Biochemist: The target is an archaeal ferrous iron transport protein A, and the binder is an antibody Fv.

Target sequence: MKKRLYDMEYGEEGIVKSIDPAIMSHVAGMGVRVGKKIKMLTKQPIKGPVVISINRSEISLGKGIAEMIVVEV

Starting design: VH: EVKLEESGGGLVQPGGSMKLSCATSGFTFSKTFMDWVRQSPEKGLEWVAEILTEYFDYATYYAESVKGRFTISRDDSKRRVYLQMNTLRAEDTGIYYCTGVPLTPYARGYWGQGTLVTVSA VL: DVVMTQTPLSLPVSLGNQASISCRSSQSLDDENGYTLLHWYLQKPGQSPKLLIYKVSERASGVPDRFSGSGSGTDFTLKISRVEAEDLGVYFCSQKMFLPKTFGSGTKLEIK

In silico complex, binder last:
Amino acid sequence: MKKRLYDMEYGEEGIVKSIDPAIMSHVAGMGVRVGKKIKMLTKQPIKGPVVISINRSEISLGKGIAEMIVVEV
Amino acid sequence: EVKLEESGGGLVQPGGSMKLSCATSGFTFSKTFMDWVRQSPEKGLEWVAEILTEYFDYATYYAESVKGRFTISRDDSKRRVYLQMNTLRAEDTGIYYCTGVPLTPYARGYWGQGTLVTVSA
Amino acid sequence: DVVMTQTPLSLPVSLGNQASISCRSSQSLDDENGYTLLHWYLQKPGQSPKLLIYKVSERASGVPDRFSGSGSGTDFTLKISRVEAEDLGVYFCSQKMFLPKTFGSGTKLEIK
């Protein structure tokens, strides 16, 4: 099942399937790339950033960027 | 027709300040990421800064060489992007271009004609 | 920072001949879904750079099909199958996969 990264539930795991080219440079250096496994660690109830784990690191992504990343869960 | 027109360049002493402006038309400015890129004989083309759109809370990004000294900003109602440059150094000398990075796969990569900034004693 | 290395720096060519320009990145620009953000620009004398090829091989609007791009990983090539006088200028490669966005040093195409 594919969904936006922002729409993942707490504790859900997925694999990055696509990243919008417009925001590629803003996430790639943090290890967010197609094919990487991620886990949702925290999310704010409304319009806040999300925190995910990837490559044993915790990364904060703003809502707009997290909505431009597609994951498969 | 897409147009980007930079202005505000000129001669300035080291340690001085200058603000560049870029007037745009012919595209949906409020949905377009905007960048400054500079060009000098010594370093060629260098990316300087980027500002995202309102959807991304106007997030900004800077090259390490200008971080803390330069500030990119935008005014969506006027379709303008700005670069405030403080504590200028000789190595900041160059032609400064504003460029648009549309969010769609049809991006054309439009550049203005540039404005010359010369930092010299 | 991703360093973009172009060769040659100067390329004299006779009209009608093929030209080939190499661009090498210091780290891989591969993307599994084909979004390798490696672009080529042409800067004609007295002008600002203009987009020529994006995403390795896609021609920008109005760019003749004698221009083609190819490559993957760290090695990329721009080819001009039959050089014309209006092709004179400096060609730059650029990567937009990582911050800072970076450019090659340029290849000046000259007619012999």

Where is the site?

Structural biologist: It covers the target's strand K17 to I19, loop P21 to I23, helical residues between M24 and G29, loop residues R33 and V34, and helical G64, I65, E67 and M68. Numbering runs sequentially along each chain, with no antibody scheme. All structures and binding outcomes here are computed predictions, not measurements.

Biochemist: The first round pairs VH F56R with VL F98P. F56, in CDR-H2, rests on target I23, G64, I65 and M68, and F98, in CDR-L3, on A28. True or false: predicted binding falls below the starting design's.

Structural biologist: True, far below, and no reliable pose emerges. A charge on a hydrophobic patch and a proline constraining a loop are both plausible causes.

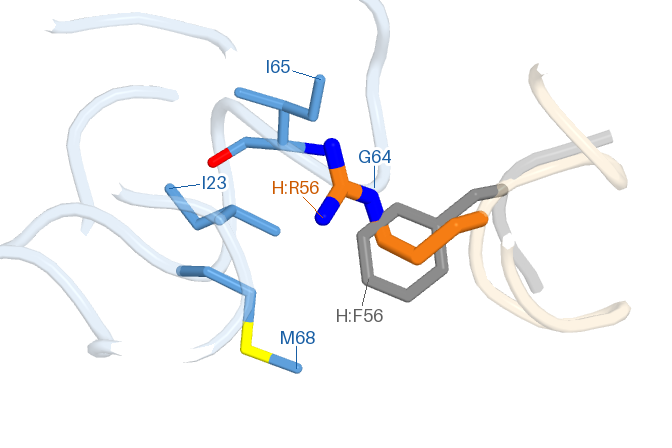
VH F56R, overlaid on the earlier pose, with target I23, G64, I65 and M68; old side chains are gray, new ones orange and target residues blue. Each close-up shows one of several predicted models, with close polar atoms joined by dashes; the discussion ignores those that don't recur across predictions.

Biochemist: VL K96, in CDR-L3, only grazes target S25. Is the K96R variant predicted to bind worse?

Structural biologist: No, better, and it becomes the running best. Arginine hydrogen-bonds to the backbone of target P21, probably helped by its longer reach and extra donors.

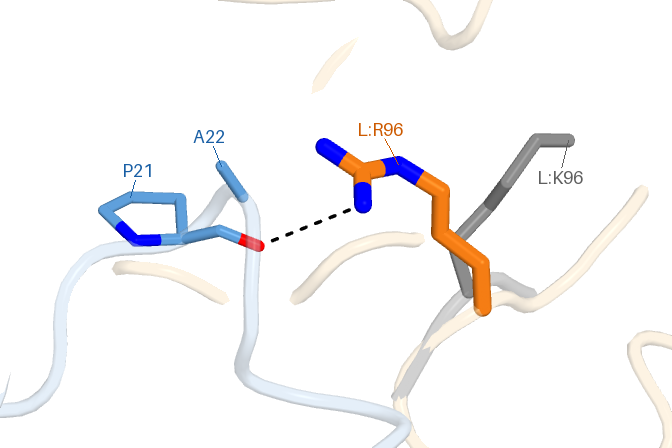
VL K96R with target P21 and A22.

Biochemist: Would VH F56M, replacing the ring on target I23, G64, I65 and M68, strengthen the modelled grip?

Structural biologist: No, it weakens it, so F56 stays. Methionine keeps the other three contacts but loses I23. A flexible chain seems to fill this patch less well than a broad ring.

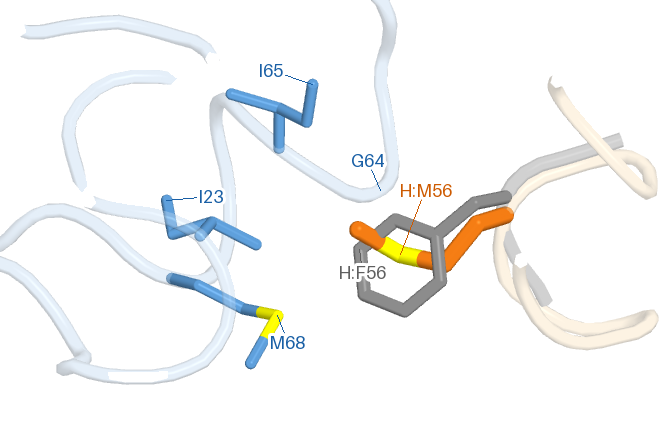
VH F56M with target I23, G64, I65 and M68.

Biochemist: VH F33, in CDR-H1, lies against target A22, I23 and H26, while VH E50, in CDR-H2, hydrogen-bonds to H26. Estimate the effect of F33Y with E50N.

Structural biologist: They likely impair binding severely, and the prediction settles on no dependable pose. The added hydroxyl may crowd the interface, or the shorter, neutral asparagine may miss H26. Both are dropped.

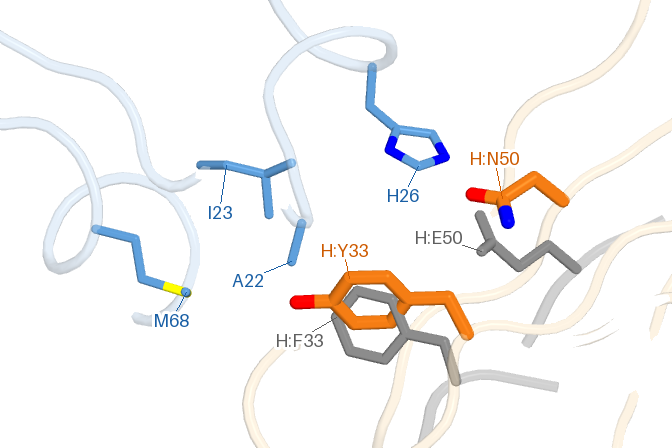
VH F33Y and E50N with target A22, I23, H26 and M68.

Biochemist: VH L103, in CDR-H3, touches target A22, and VL L99, in CDR-L3, touches S25. True or false: with L103F and L99M, predicted binding falls short of the running best.

Structural biologist: True, so neither is kept. F103 adds target M68 and M99 adds H26, so the contacts don't explain the decline.

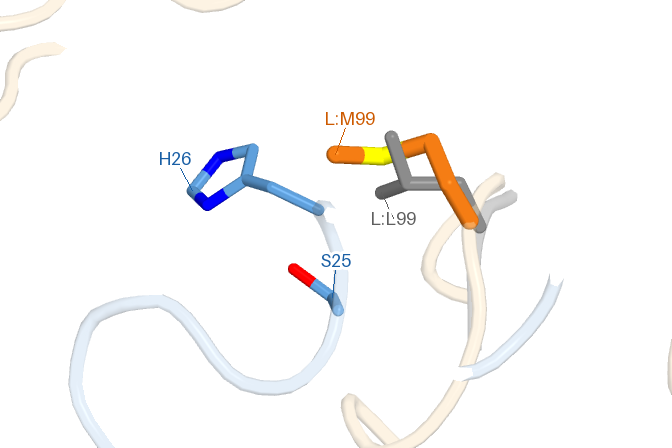
VL L99M with target S25 and H26.

Biochemist: Now VL E32R with VL L99V. E32, in CDR-L1, leans on target V34, and L99 on S25. Is this variant expected to bind worse?

Structural biologist: Yes, far worse, and it is discarded. Both contacts persist. The arginine might be repelled by target R33, or branched valine might fit poorly, but the pair can't be separated.

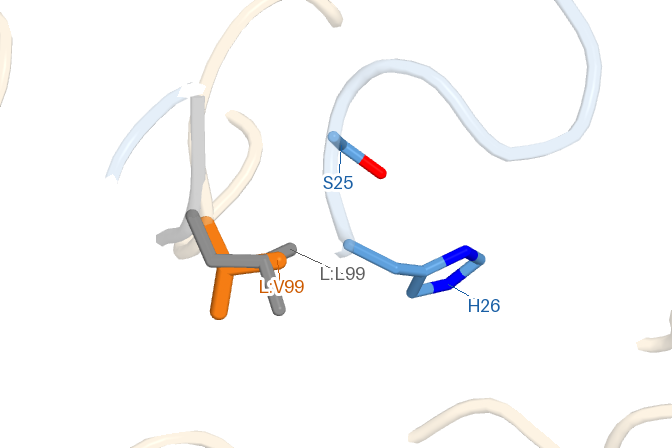
VL L99V with target S25 and H26.

Biochemist: VL N33, in CDR-L1, hydrogen-bonds to the backbone of target K17 and touches V34. VL K101, in CDR-L3, brushes S25. Would N33Q with K101L tighten the predicted grip?

Structural biologist: Yes, and both join the running best. Q33 hydrogen-bonds to the backbone of target I19 instead and lies against S18, I19 and V34. L101 still only brushes S25, and VL L37 loses target M24. Glutamine's extra methylene plausibly suits the strand, though neither edit is tested alone.

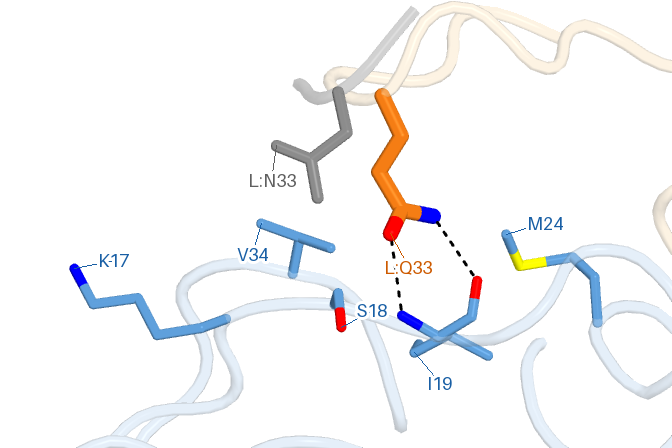
VL N33Q with target K17, S18, I19, M24 and V34.

Biochemist: VH P105, in CDR-H3, has no lasting target contact, and VL E32 sits on target V34. Estimate what VH P105E with VL E32L does.

Structural biologist: It likely improves binding, and both carry forward. L32 stays on V34, while E105 makes no consistent contact either. Leucine may be a better partner for valine, but an indirect effect of removing the proline is also possible.

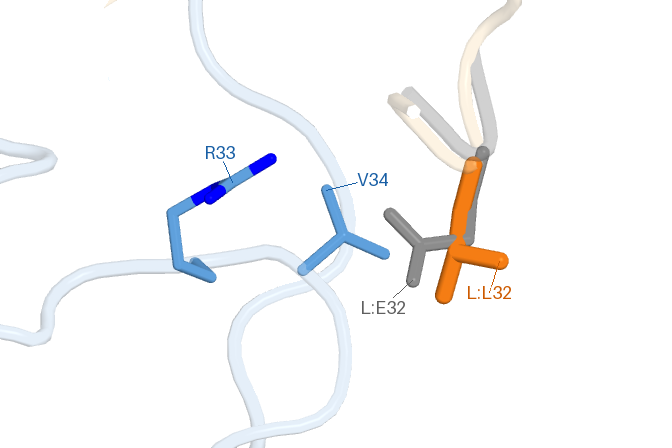
VL E32L with target R33 and V34.

Biochemist: VH L103 now scarcely reaches target A22. True or false: L103Y lowers predicted binding.

Structural biologist: False; it is about the same, and the running best stands. Tyrosine merely skims target D20 and A22, and VH F33 loses I23. This position appears peripheral.

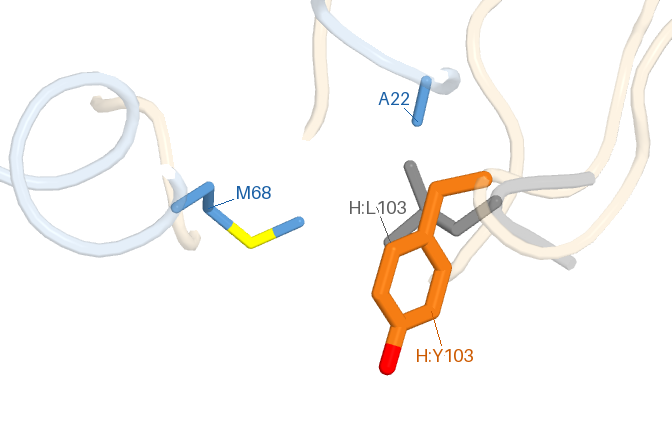
VH L103Y with target A22 and M68.

Biochemist: VH L52, in CDR-H2, presses on target H26, and VL L99 now touches both S25 and H26. Is the variant with L52Y and L99I predicted to bind worse?

Structural biologist: Yes, much worse, so both leucines stay. Y52 contacts I23 instead, and I99 touches S25 and makes a backbone-to-backbone hydrogen bond with it. Neither retains H26. VH F33 also loses I23 and H26, and VL R96 loses its backbone hydrogen bond, by now to target A22. Disrupted packing around the histidine is the likely cost.

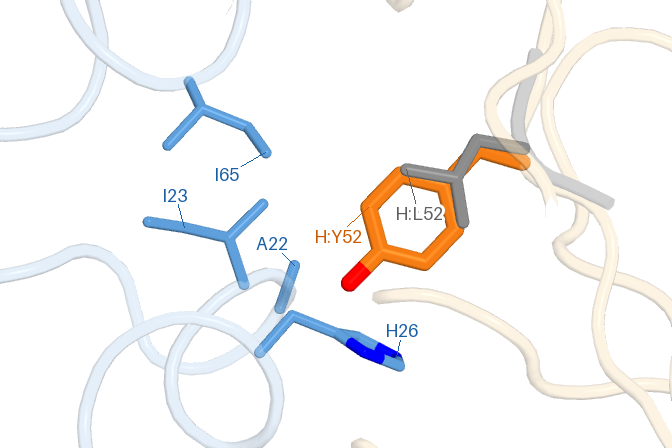
VH L52Y with target A22, I23, H26 and I65.

Biochemist: Would VH F56N, at the ring covering target I23, G64, I65 and M68, strengthen the computed grip?

Structural biologist: No, it weakens it and is set aside. Asparagine loses I23 and hardly reaches the others, although VH Y55 gains packing against target E67. Like methionine, it probably covers too little of the patch, and it is polar besides.

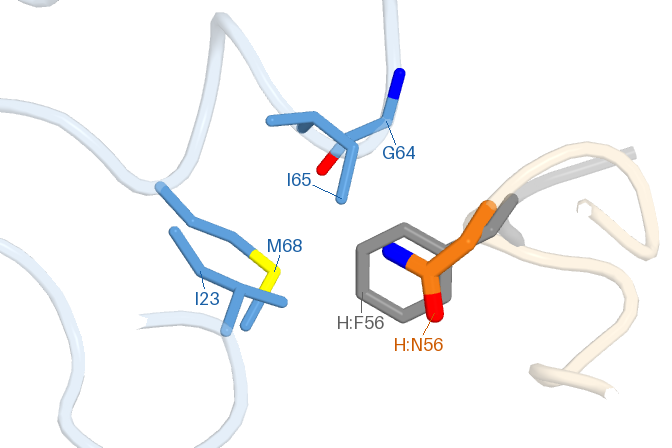
VH F56N with target I23, G64, I65 and M68.

Biochemist: Estimate the effect of VH L103F alone, where leucine just grazes target A22.

Structural biologist: It likely maintains binding and isn't adopted. The ring rests on target A22 and M68, but VH F33 loses I23, perhaps an even trade. That casts suspicion on VL L99M in the earlier pairing, though the background has since changed.

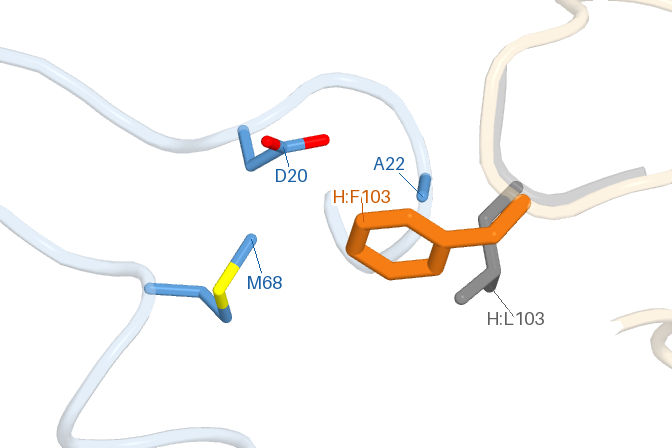
VH L103F with target D20, A22 and M68.

Biochemist: VH E50 hydrogen-bonds to target H26, and VH L52 packs against it. True or false: E50R with L52E lowers predicted binding.

Structural biologist: True, drastically, with no credible pose, so neither is retained. The histidine probably suffers from having an acceptor replaced by a bulky cation and a nonpolar neighbor replaced by an acid.

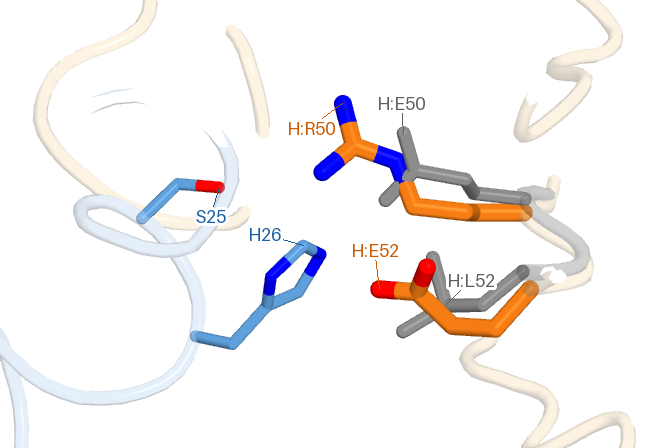
VH L52E and E50R, overlaid on the earlier pose, with target S25 and H26.

Biochemist: At those same two partners of target H26, is the variant with VH E50L and L52S expected to bind worse?

Structural biologist: Yes, far worse, again without a trustworthy pose, and it is dropped. Leucine's side chain cannot hydrogen-bond and serine offers little packing surface, which suggests that the placement of polar and nonpolar groups matters here.

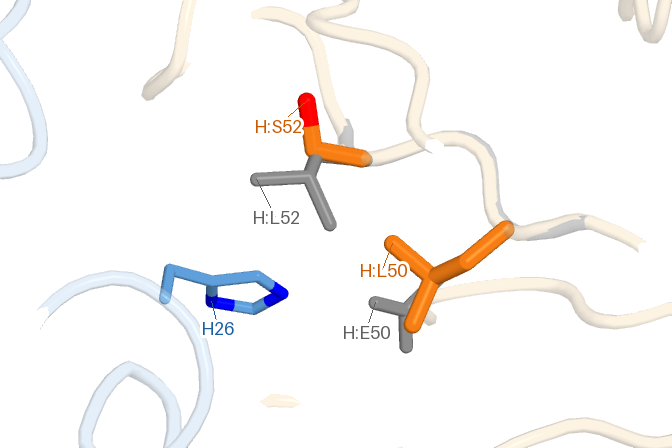
VH E50L and L52S, overlaid on the earlier pose, with target H26.

Biochemist: VL M97, in CDR-L3, contacts target M24. Would M97F strengthen the modelled grip?

Structural biologist: No, it stays roughly level, and methionine remains. The ring reaches target M24, A28 and R33, and VL L37 regains M24. There seems to be room for it, but the extra contacts bring no clear benefit.

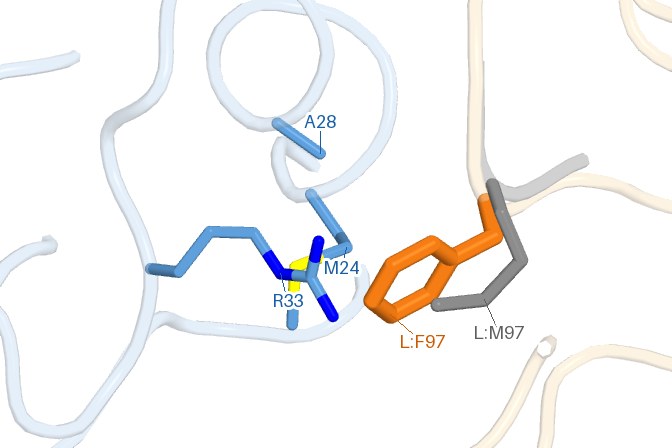
VL M97F with target M24, A28 and R33.

Biochemist: VL Q33 touches target S18, I19 and V34 and hydrogen-bonds to the I19 backbone; VL M97 touches M24. Estimate the effect of Q33V with M97Y.

Structural biologist: They likely impair binding, leaving the running best unchanged. V33 keeps only V34, Y97 touches M24 and A28, and VL D30 loses its backbone hydrogen bond with target R33. Since phenylalanine is tolerated at 97, losing the strand contacts is the likelier cause, though tyrosine's hydroxyl could contribute.

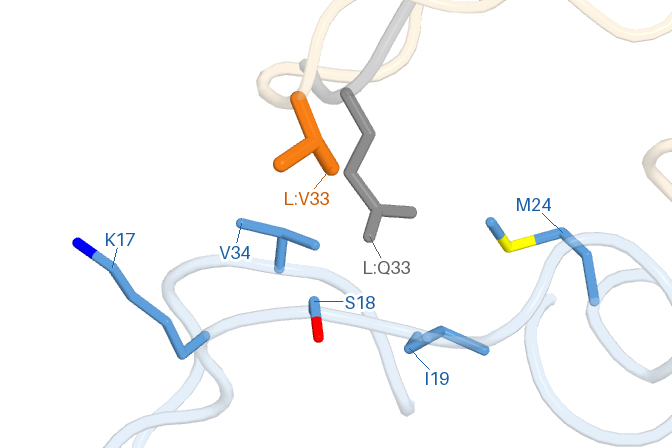
VL Q33V with target K17, S18, I19, M24 and V34.

Biochemist: VL L99 lies against target S25 and H26. True or false: with L99P, predicted binding drops below the running best.

Structural biologist: True, so leucine stays. Proline loses H26 and only skims S25, A28 and G29. VL D31 picks up target M24, while VL D30 loses its bond with R33. Proline probably lacks leucine's reach and may shift the loops.

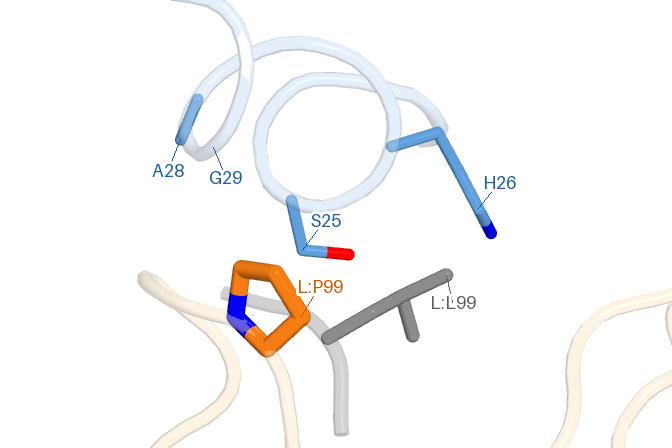
VL L99P with target S25, H26, A28 and G29.

Biochemist: Which design is best overall?

Structural biologist: The one carrying VH P105E and VL E32L, N33Q, K96R and K101L. It is predicted to bind far better than the start, with a confidently modelled interface.

Final design: VH: EVKLEESGGGLVQPGGSMKLSCATSGFTFSKTFMDWVRQSPEKGLEWVAEILTEYFDYATYYAESVKGRFTISRDDSKRRVYLQMNTLRAEDTGIYYCTGVPLTEYARGYWGQGTLVTVSA VL: DVVMTQTPLSLPVSLGNQASISCRSSQSLDDLQGYTLLHWYLQKPGQSPKLLIYKVSERASGVPDRFSGSGSGTDFTLKISRVEAEDLGVYFCSQRMFLPLTFGSGTKLEIK

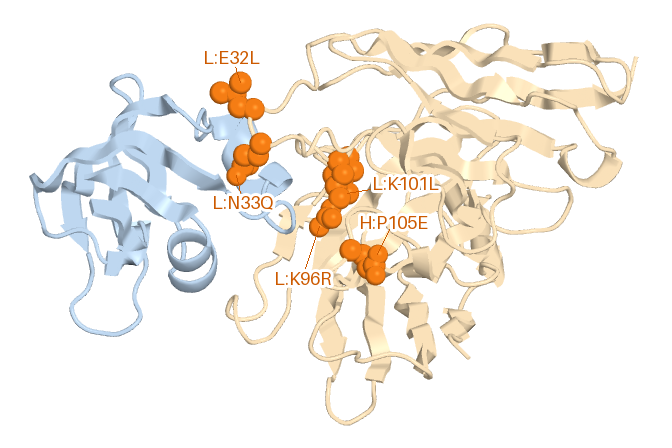
The final complex, with the target pale blue, the binder pale orange and side chains that differ from the start as orange spheres.

Biochemist: So what does this target want from a binder?

Structural biologist: The predictions favor enclosing target H26 with an acceptor at VH E50 and packing from VH F33, L52 and Y61 and VL L99. They favor a broad hydrophobic ring at VH F56 over target I23, G64, I65 and M68, beside VH Y55, which hydrogen-bonds to E67.

On VL, they favor long polar side chains that reach the target's backbone: R96 near P21 and A22, and Q33 at I19. Nonpolar VL L32 suits target V34, although the evidence for both Q33 and L32 comes from paired edits.

Extra bulk at VH 103 or VL 97 brings no predicted gain. Avoid giving up the ring at VH 56 or disturbing the partners of H26: every variant altering VH F33, E50, L52 or VL L99 is predicted to bind worse, though most carry two edits.